# Designing a minibinder against a DsbA-like thioredoxin domain

Our target was a DsbA-like thioredoxin domain-containing protein from Myxococcota, or possibly one domain of it. The site we will look at spanned several helices and loops, with charged side chains interspersed among hydrophobic ones.

The target sequence: MHRVKFSYWSDPLCIWALVAQEKLNRVLAELGEYVRVDYRIVPVFGSIRWRFTEGPWAKDGPEGRVVATRKIAQEGGRLDVSGECWRTVQPASSWAPAAAIKAVFALPDGQGEVVGPDYQRALRERFFVDEANIALRSVQLGLAEEMGLARAPIEACLDDGSALAQVCEDHAEKERLRLQGSPTYVFDGGRAMLYGNFDYRILLGTVEELVRGVRPGGSAC

The starting binder, 64 residues with two helices: MSISSGETLPEVLKKMLEENYKKVREAREQLKKQPGIDEKEFFKQLRELKKEFVKEYFKVKAQQ

Folding the sequences together gives this model.
Amino acid sequence: MHRVKFSYWSDPLCIWALVAQEKLNRVLAELGEYVRVDYRIVPVFGSIRWRFTEGPWAKDGPEGRVVATRKIAQEGGRLDVSGECWRTVQPASSWAPAAAIKAVFALPDGQGEVVGPDYQRALRERFFVDEANIALRSVQLGLAEEMGLARAPIEACLDDGSALAQVCEDHAEKERLRLQGSPTYVFDGGRAMLYGNFDYRILLGTVEELVRGVRPGGSAC
Amino acid sequence: MSISSGETLPEVLKKMLEENYKKVREAREQLKKQPGIDEKEFFKQLRELKKEFVKEYFKVKAQQ
Repeated sequence: MHRVKFSYWSDPLCIWALVAQEKLNRVLAELGEYVRVDYRIVPVFGSIRWRFTEGPWAKDGPEGRVVATRKIAQEGGRLDVSGECWRTVQPASSWAPAAAIKAVFALPDGQGEVVGPDYQRALRERFFVDEANIALRSVQLGLAEEMGLARAPIEACLDDGSALAQVCEDHAEKERLRLQGSPTYVFDGGRAMLYGNFDYRILLGTVEELVRGVRPGGSAC
Repeated sequence: MSISSGETLPEVLKKMLEENYKKVREAREQLKKQPGIDEKEFFKQLRELKKEFVKEYFKVKAQQ
């Protein structure tokens, strides 16, 4: 029986989420019997074209994103991430791979909860490491098949709009909770949040205190 | 790559990173121009190049 539940909010195109996932996986390896993670989508890259033409990446362009992504990856120990994905492949929207992730989580008989976290991590790596366009359905379904997942139920969920509806539900909850971006850990029903890429020891300590039922940082009369 | 006279380990590692990023860019461009290569083989070759580099990087780093 899990004693602590928290949610991990990320966007499929977020380099910070790629680096943070390694630390989260390490916490789960140590505390997995005591925790349950609810994996949610926080959409922040809705239009890559806009980001490069009118948004925050317009001034430095694709080469600027290559350099920035490379630096974050190096600092996070991901030397297999060159950042070149931004120069050579520009997915139109993170909403497309987000829907694919939701479709995998929706696989029946509890399969989705088991394979979903690995699929999400693998899809993000397919973009950052393999430099594939993960907004393409062929890439999304190809990865699922590579992992041994049945194509048909995933494709059906994408085709009937239900996967997109689940991304929209996460987006609505992100707005209700006023989440700042990706990645974000949400604890205690939204009363405590960690936004960004934290040191492993901070994340581990926070989760350990929640497992013990003791509030972090508190000694008082 | 080995540490040679006049270079520190951090300088060697930084040079290795910069050279590898250039090599990966060049390799991707060459693979895209290769007639008949399918996407699966393309991604496999790019991934293997990156894996070889990561192994070599940590091998050199471990010389300290």

Every structure and every effect on binding here came from computation, and none was measured. Each mutant was made from the best design so far and compared with it. Replacements always refer to the binder.

## Along the binder's first helix

The first mutant combined L17P and V24L in the first helix with I37P in a loop. The starting design had no reliable placement on the target, so the old residues had no assignable contacts. The computed result was weaker binding, and the placement stayed uncertain. Proline may have disrupted the helix, although L17P was not tested alone.

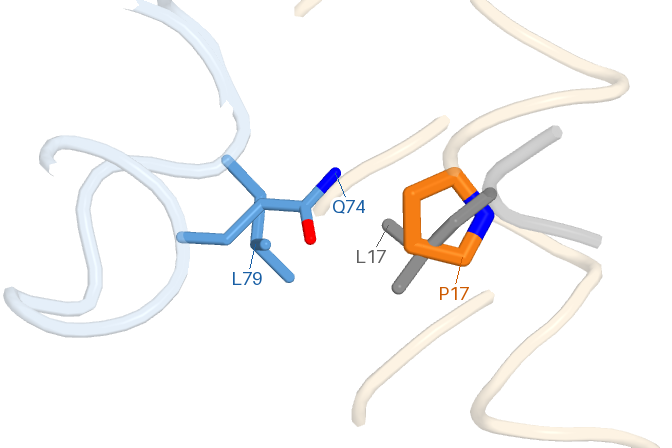
L17P near target Q74 and L79, with the old side chain gray, the new one orange and target residues blue. These views use one predicted model apiece and draw its polar contacts as dashes; a bond that most other predictions lack is treated as absent in the text.

Next came R25E, reversing a first-helix charge with no known partner. This replacement was predicted to be roughly neutral for binding. There was still no dependable pose to interpret, and the starting design stayed.

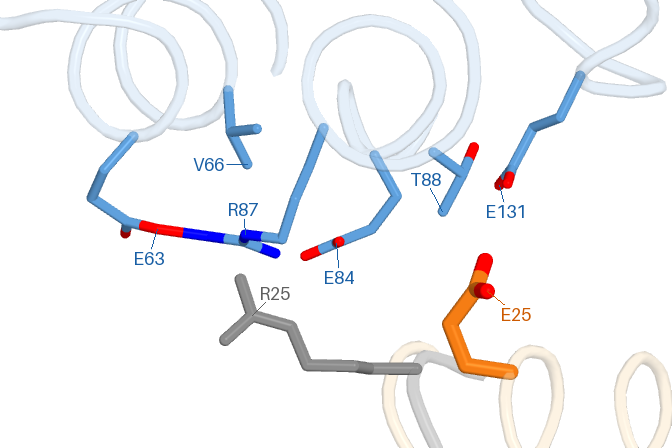
R25E with target residues including E84, R87 and E131.

L17F and Y21F changed the first helix and K50E the second, again without established contacts. With these replacements, the modelled complex formed less readily. Its geometry remained unsettled, so contacts offered no explanation.

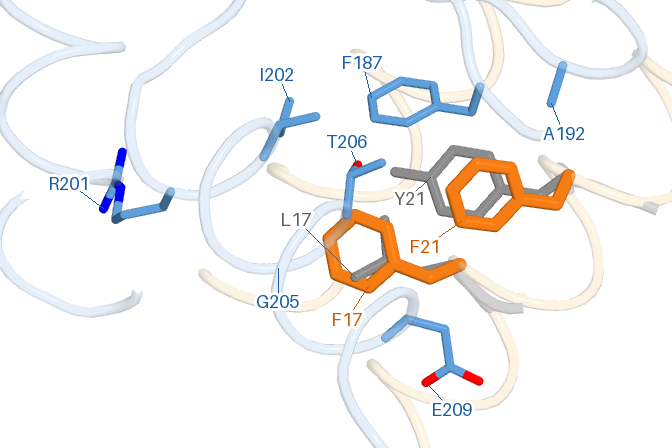
Y21F and L17F near target F187, I202 and T206, with the old binder laid onto the new pose.

R25E returned alongside E29A and V54A, all at helical positions without defined partners. This mutant's predicted affinity was lower than that of the starting design. It too lacked a trustworthy pose, leaving the cause open.

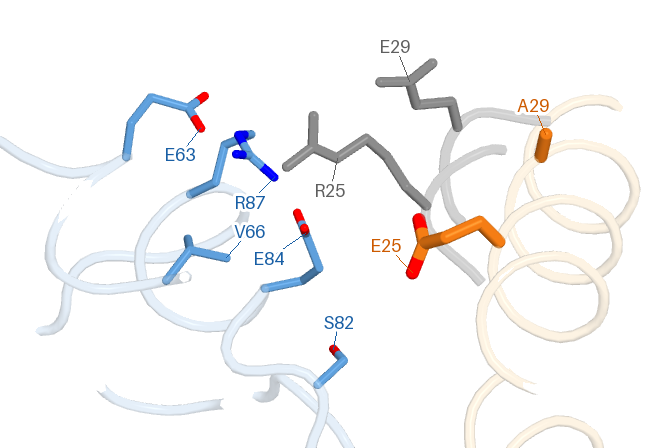
R25E and E29A with target S82, E84 and R87.

## Around the target's L79 and D80

V54I added one carbon to a second-helix valine whose contacts were unknown. Once it was made, the binder was expected to grip the target far more tightly. A well-defined pose appeared, with binder I54 resting against target L79 and D80. The longer hydrophobic side chain probably reached this loop better than valine could. This became the best design so far.

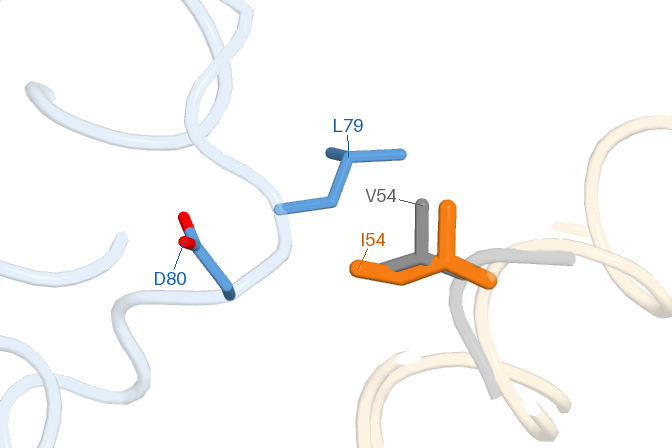
V54I beside target L79 and D80.

The next mutant paired P10A and V24L, at positions without stable target contacts, with I54V, at the residue lying against target L79 and D80. Computed binding was far weaker, and the defined pose was lost. That fitted a need for isoleucine's extra reach, though the other replacements may have contributed.

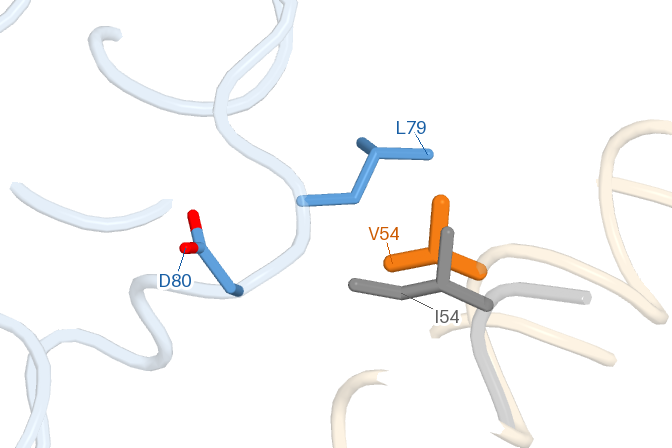
I54V beside target L79 and D80.

## Across both binder helices

E39R reversed the charge of a second-helix glutamate that only grazed target V139. Applied to this binder, it was predicted to be detrimental to binding. The arginine merely brushed target G142, while binder I54 lost its contact with target L79. Perhaps a change at one end of the helix shifted the packing farther along.

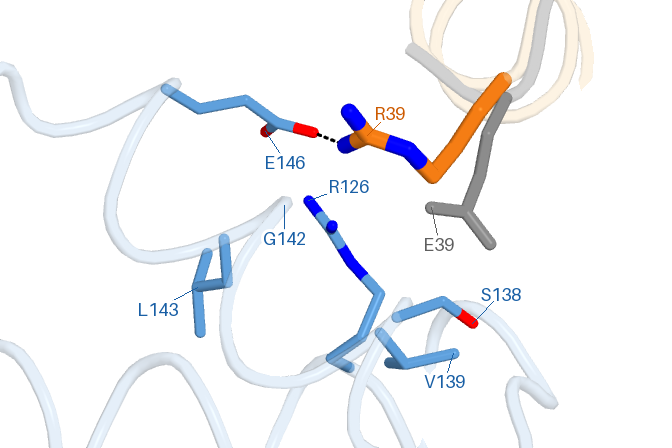
E39R with target V139, G142 and E146.

Then came Y21I, F43Y and L49I. Binder Y21 had lain against target R70 and S82, hydrogen bonding to target Q74 and the backbone of L79. Binder F43 had covered target R126, D130 and A132, while binder L49 had no lasting contact. Upon these replacements, the complex was predicted to form more readily, and all three were carried forward in the new best design so far.

Binder I21 now met target S82 and E84, binder Y43 kept the phenylalanine's partners, and binder I49 still had none. Binder L17 moved from target Q74 and L79 to R70. The first helix may have seated better despite the lost hydrogen bonds, but no single replacement could take the credit.

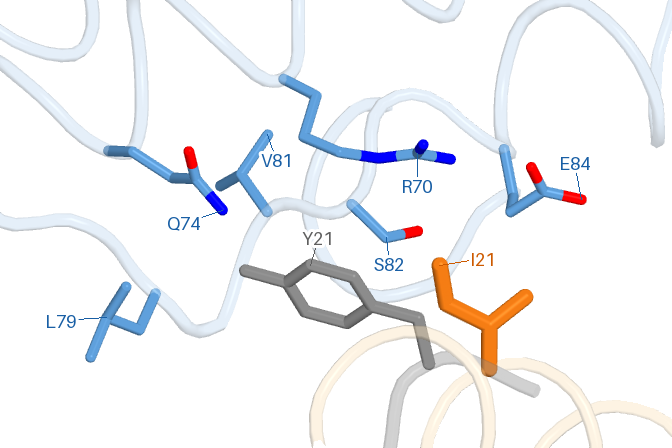
Y21I among target R70, Q74, L79, S82 and E84.

## Around the target's R126 and D130

K23E, R28K and Q63N followed. Of the old residues, only R28 engaged the target, hydrogen bonding to the backbone of its D130 and E131. Predicted affinity was lower than for the best design so far. Binder K28 made a salt bridge with target E131 instead. Arginine's branched tip can donate hydrogen bonds over a wider span than lysine's, which might matter here, although the other replacements could also have been responsible.

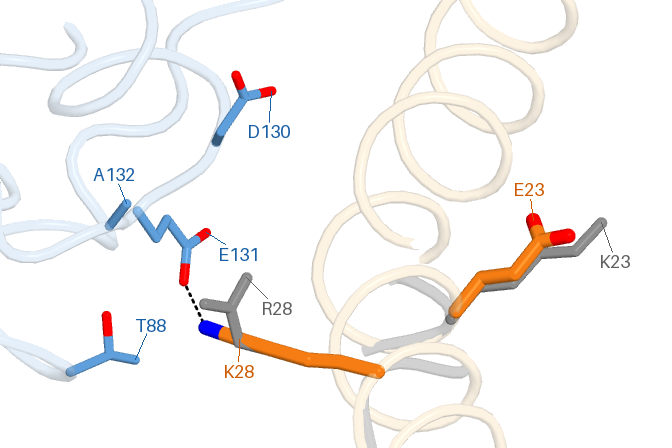
R28K and K23E with target T88, D130, E131 and A132.

Y43S removed the ring that sat against target R126, D130 and A132. With serine there, the binder was expected to hold the target far more loosely. No reliable pose remained, suggesting that a small hydroxyl side chain could not stand in for the ring's broad surface.

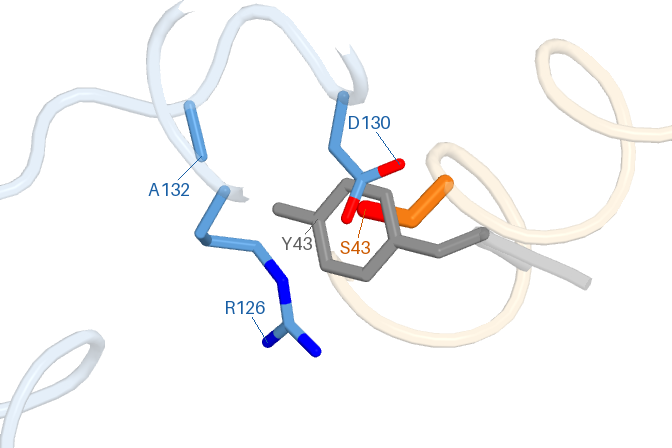
Y43S facing target R126, D130 and A132.

Y43M exchanged the same ring, on the same patch, for a flexible hydrophobic chain. The calculation gave far weaker binding, and again the binder could not be placed with confidence. Hydrophobicity alone seemed insufficient, and the flat, rigid shape shared by phenylalanine and tyrosine probably mattered.

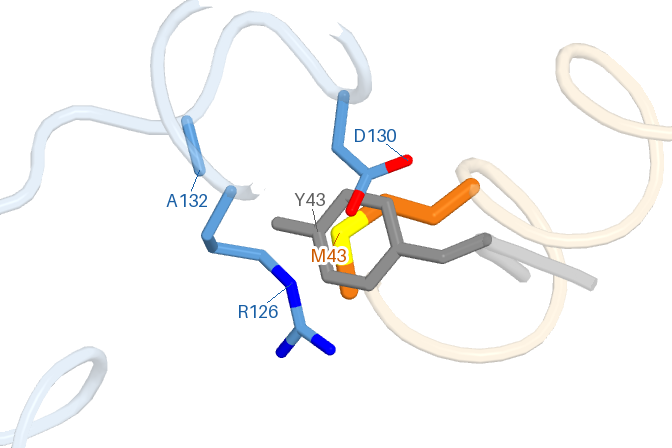
Y43M facing target R126, D130 and A132.

The next mutant carried L17E, R28K and Y43R. On the target, the leucine had touched R70, the arginine the backbone of D130 and E131, and the tyrosine R126, D130 and A132. Together, the replacements were predicted to be highly detrimental to binding.

Binder E17 hydrogen bonded to target Q74, and binder K28 and R43 formed salt bridges with target E131 and E146, respectively. However, R43 also brought a positive charge against target R126, while binder K40 and R47 lost their packing against target E146 and V129. The new polar contacts apparently could not offset the repulsion and lost packing.

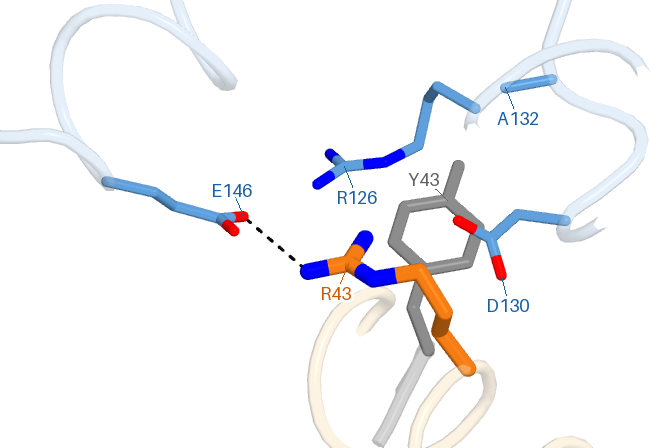
Y43R with target R126, D130, A132 and E146.

R28K was then combined with R47H and F58V. Binder R28 had held the target backbone, and binder F58 had leaned on target L79. Binder R47 had touched target V129 and formed a salt bridge with D130, close to the target's positive R126. With these replacements, the modelled complex formed far less readily.

Binder K28 kept only the backbone bond to target D130. Binder H47 touched and hydrogen bonded to that aspartate without a salt bridge, and binder V58 scarcely reached target L79. Although binder K50 gained contact with target V129, the shorter side chains probably loosened the interface collectively.

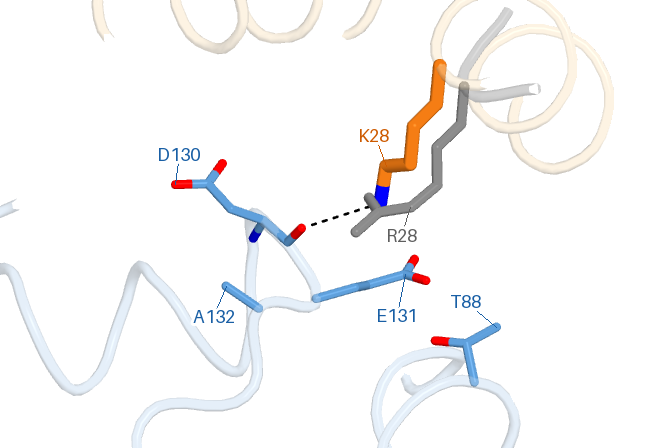
R28K near target T88, D130, E131 and A132.

Y43K put lysine in place of the ring covering target R126, D130 and A132. This mutant's predicted affinity was far lower, and its placement was uncertain. Loss of the ring was again the likely cause, perhaps compounded by repulsion from target R126.

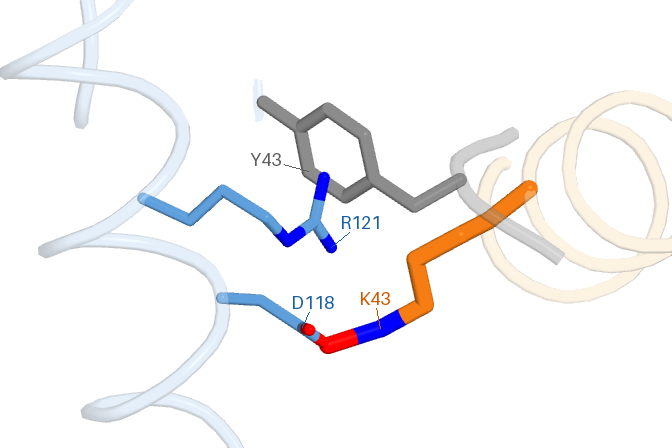
Y43K near target D118 and R121, with the old binder laid onto the new pose.

## From the target's D80 to E146

I21M, R47A and K50T came together. On the target, the isoleucine had touched S82 and E84, and the arginine V129 and D130. The lysine had lain against target D80 and hydrogen bonded to the backbone of D80 and V129. Once these replacements were made, the expected grip was far looser. No dependable pose survived, plausibly because two long polar links were removed, though methionine's share was unknown.

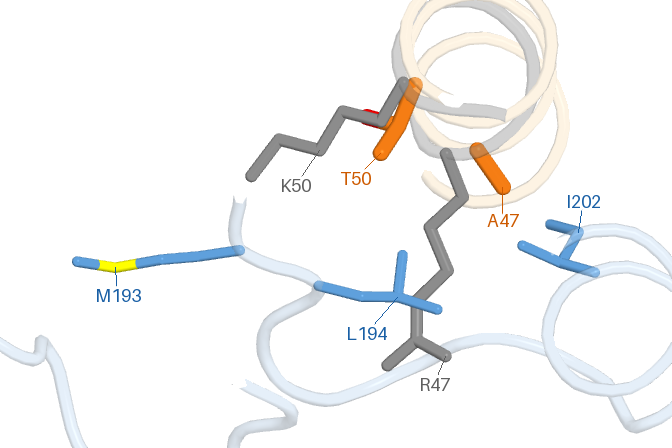
K50T and R47A near target M193, L194 and I202, with the old binder laid onto the new pose.

G6N and N20F altered positions with no persistent target contact, and the accompanying K40E altered a lysine resting on target E146. Computed binding was much weaker. The binder adopted a different pose, with its F20 against target G110 and V114 and its E40 unengaged. Repulsion from target E146, or the new hydrophobic ring, might have encouraged the move.

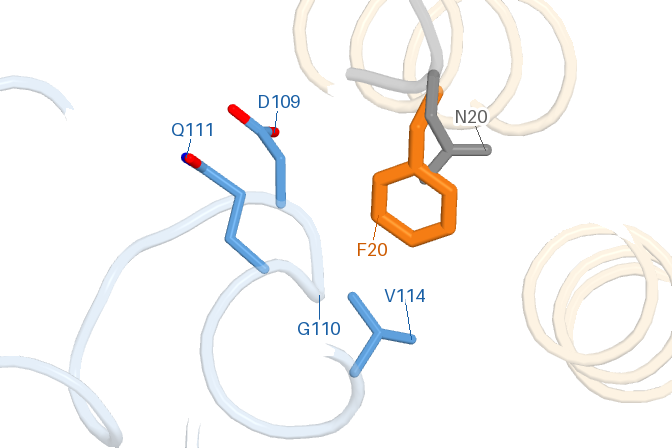
N20F near target G110 and V114, with the old binder laid onto the new pose.

I21N, R28H and K40D changed the partners of target S82 and E84, the D130 and E131 backbone, and E146, respectively. This combination was predicted to harm binding greatly. Without a credible pose, I can only suggest lost packing, shorter reach and charge repulsion as possible causes.

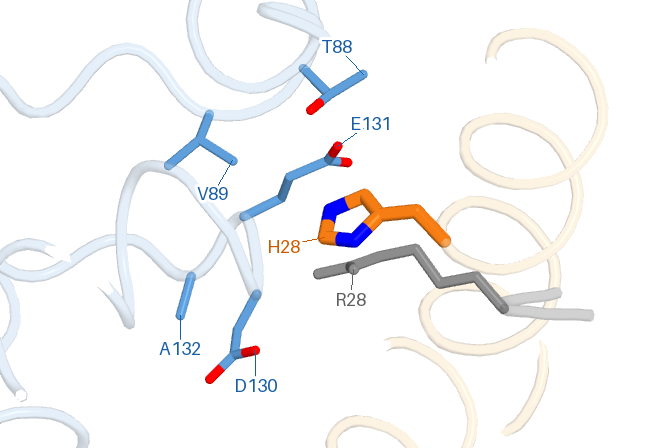
R28H with target T88, D130 and E131.

R25K replaced a first-helix arginine that formed a salt bridge with target E84 near the target's positive R87. Upon this replacement, the complex was predicted to form about as readily. Lysine kept the bridge, lay against E84 and remained near R87, so either positive side chain seemed to serve. The replacement was not kept.

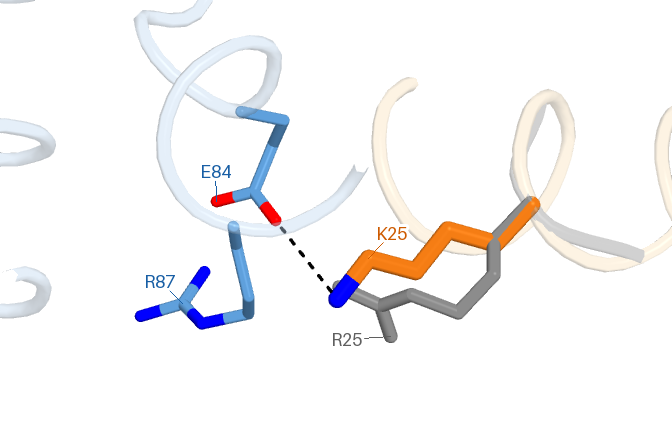
R25K beside target E84 and R87.

## What this target wants from a binder

The best design overall carried Y21I, F43Y, L49I and V54I. It had a confidently modelled interface and was predicted to bind far better than the start.

Its sequence: MSISSGETLPEVLKKMLEENIKKVREAREQLKKQPGIDEKEFYKQLREIKKEFIKEYFKVKAQQ

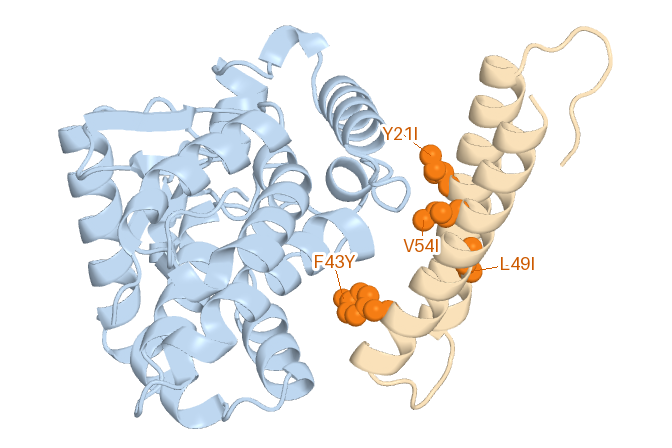
The whole final complex, with the target pale blue, the binder pale orange and side chains differing from the start as orange spheres.

The predictions most clearly favored isoleucine over valine at binder position 54, against target L79 and D80, and an aromatic ring at binder position 43, against target R126, D130 and A132. Binder Y57 and F58 added packing around target L79, while binder L17 and I21 supplied aliphatic contacts from the first helix.

With less certainty, because these replacements came in groups, they favored long, positive side chains on the binder: R28 and K50 to reach the target backbone, R47 to pair with target D130, and K40 beside target E146. Binder position 25 accepted arginine or lysine opposite target E84.

They argued against removing the ring at binder position 43, shortening 54 or placing arginine at 39. More tentatively, they disfavored acidic residues at 40, proline within the first helix, and trading packing or backbone hydrogen bonds for new salt bridges.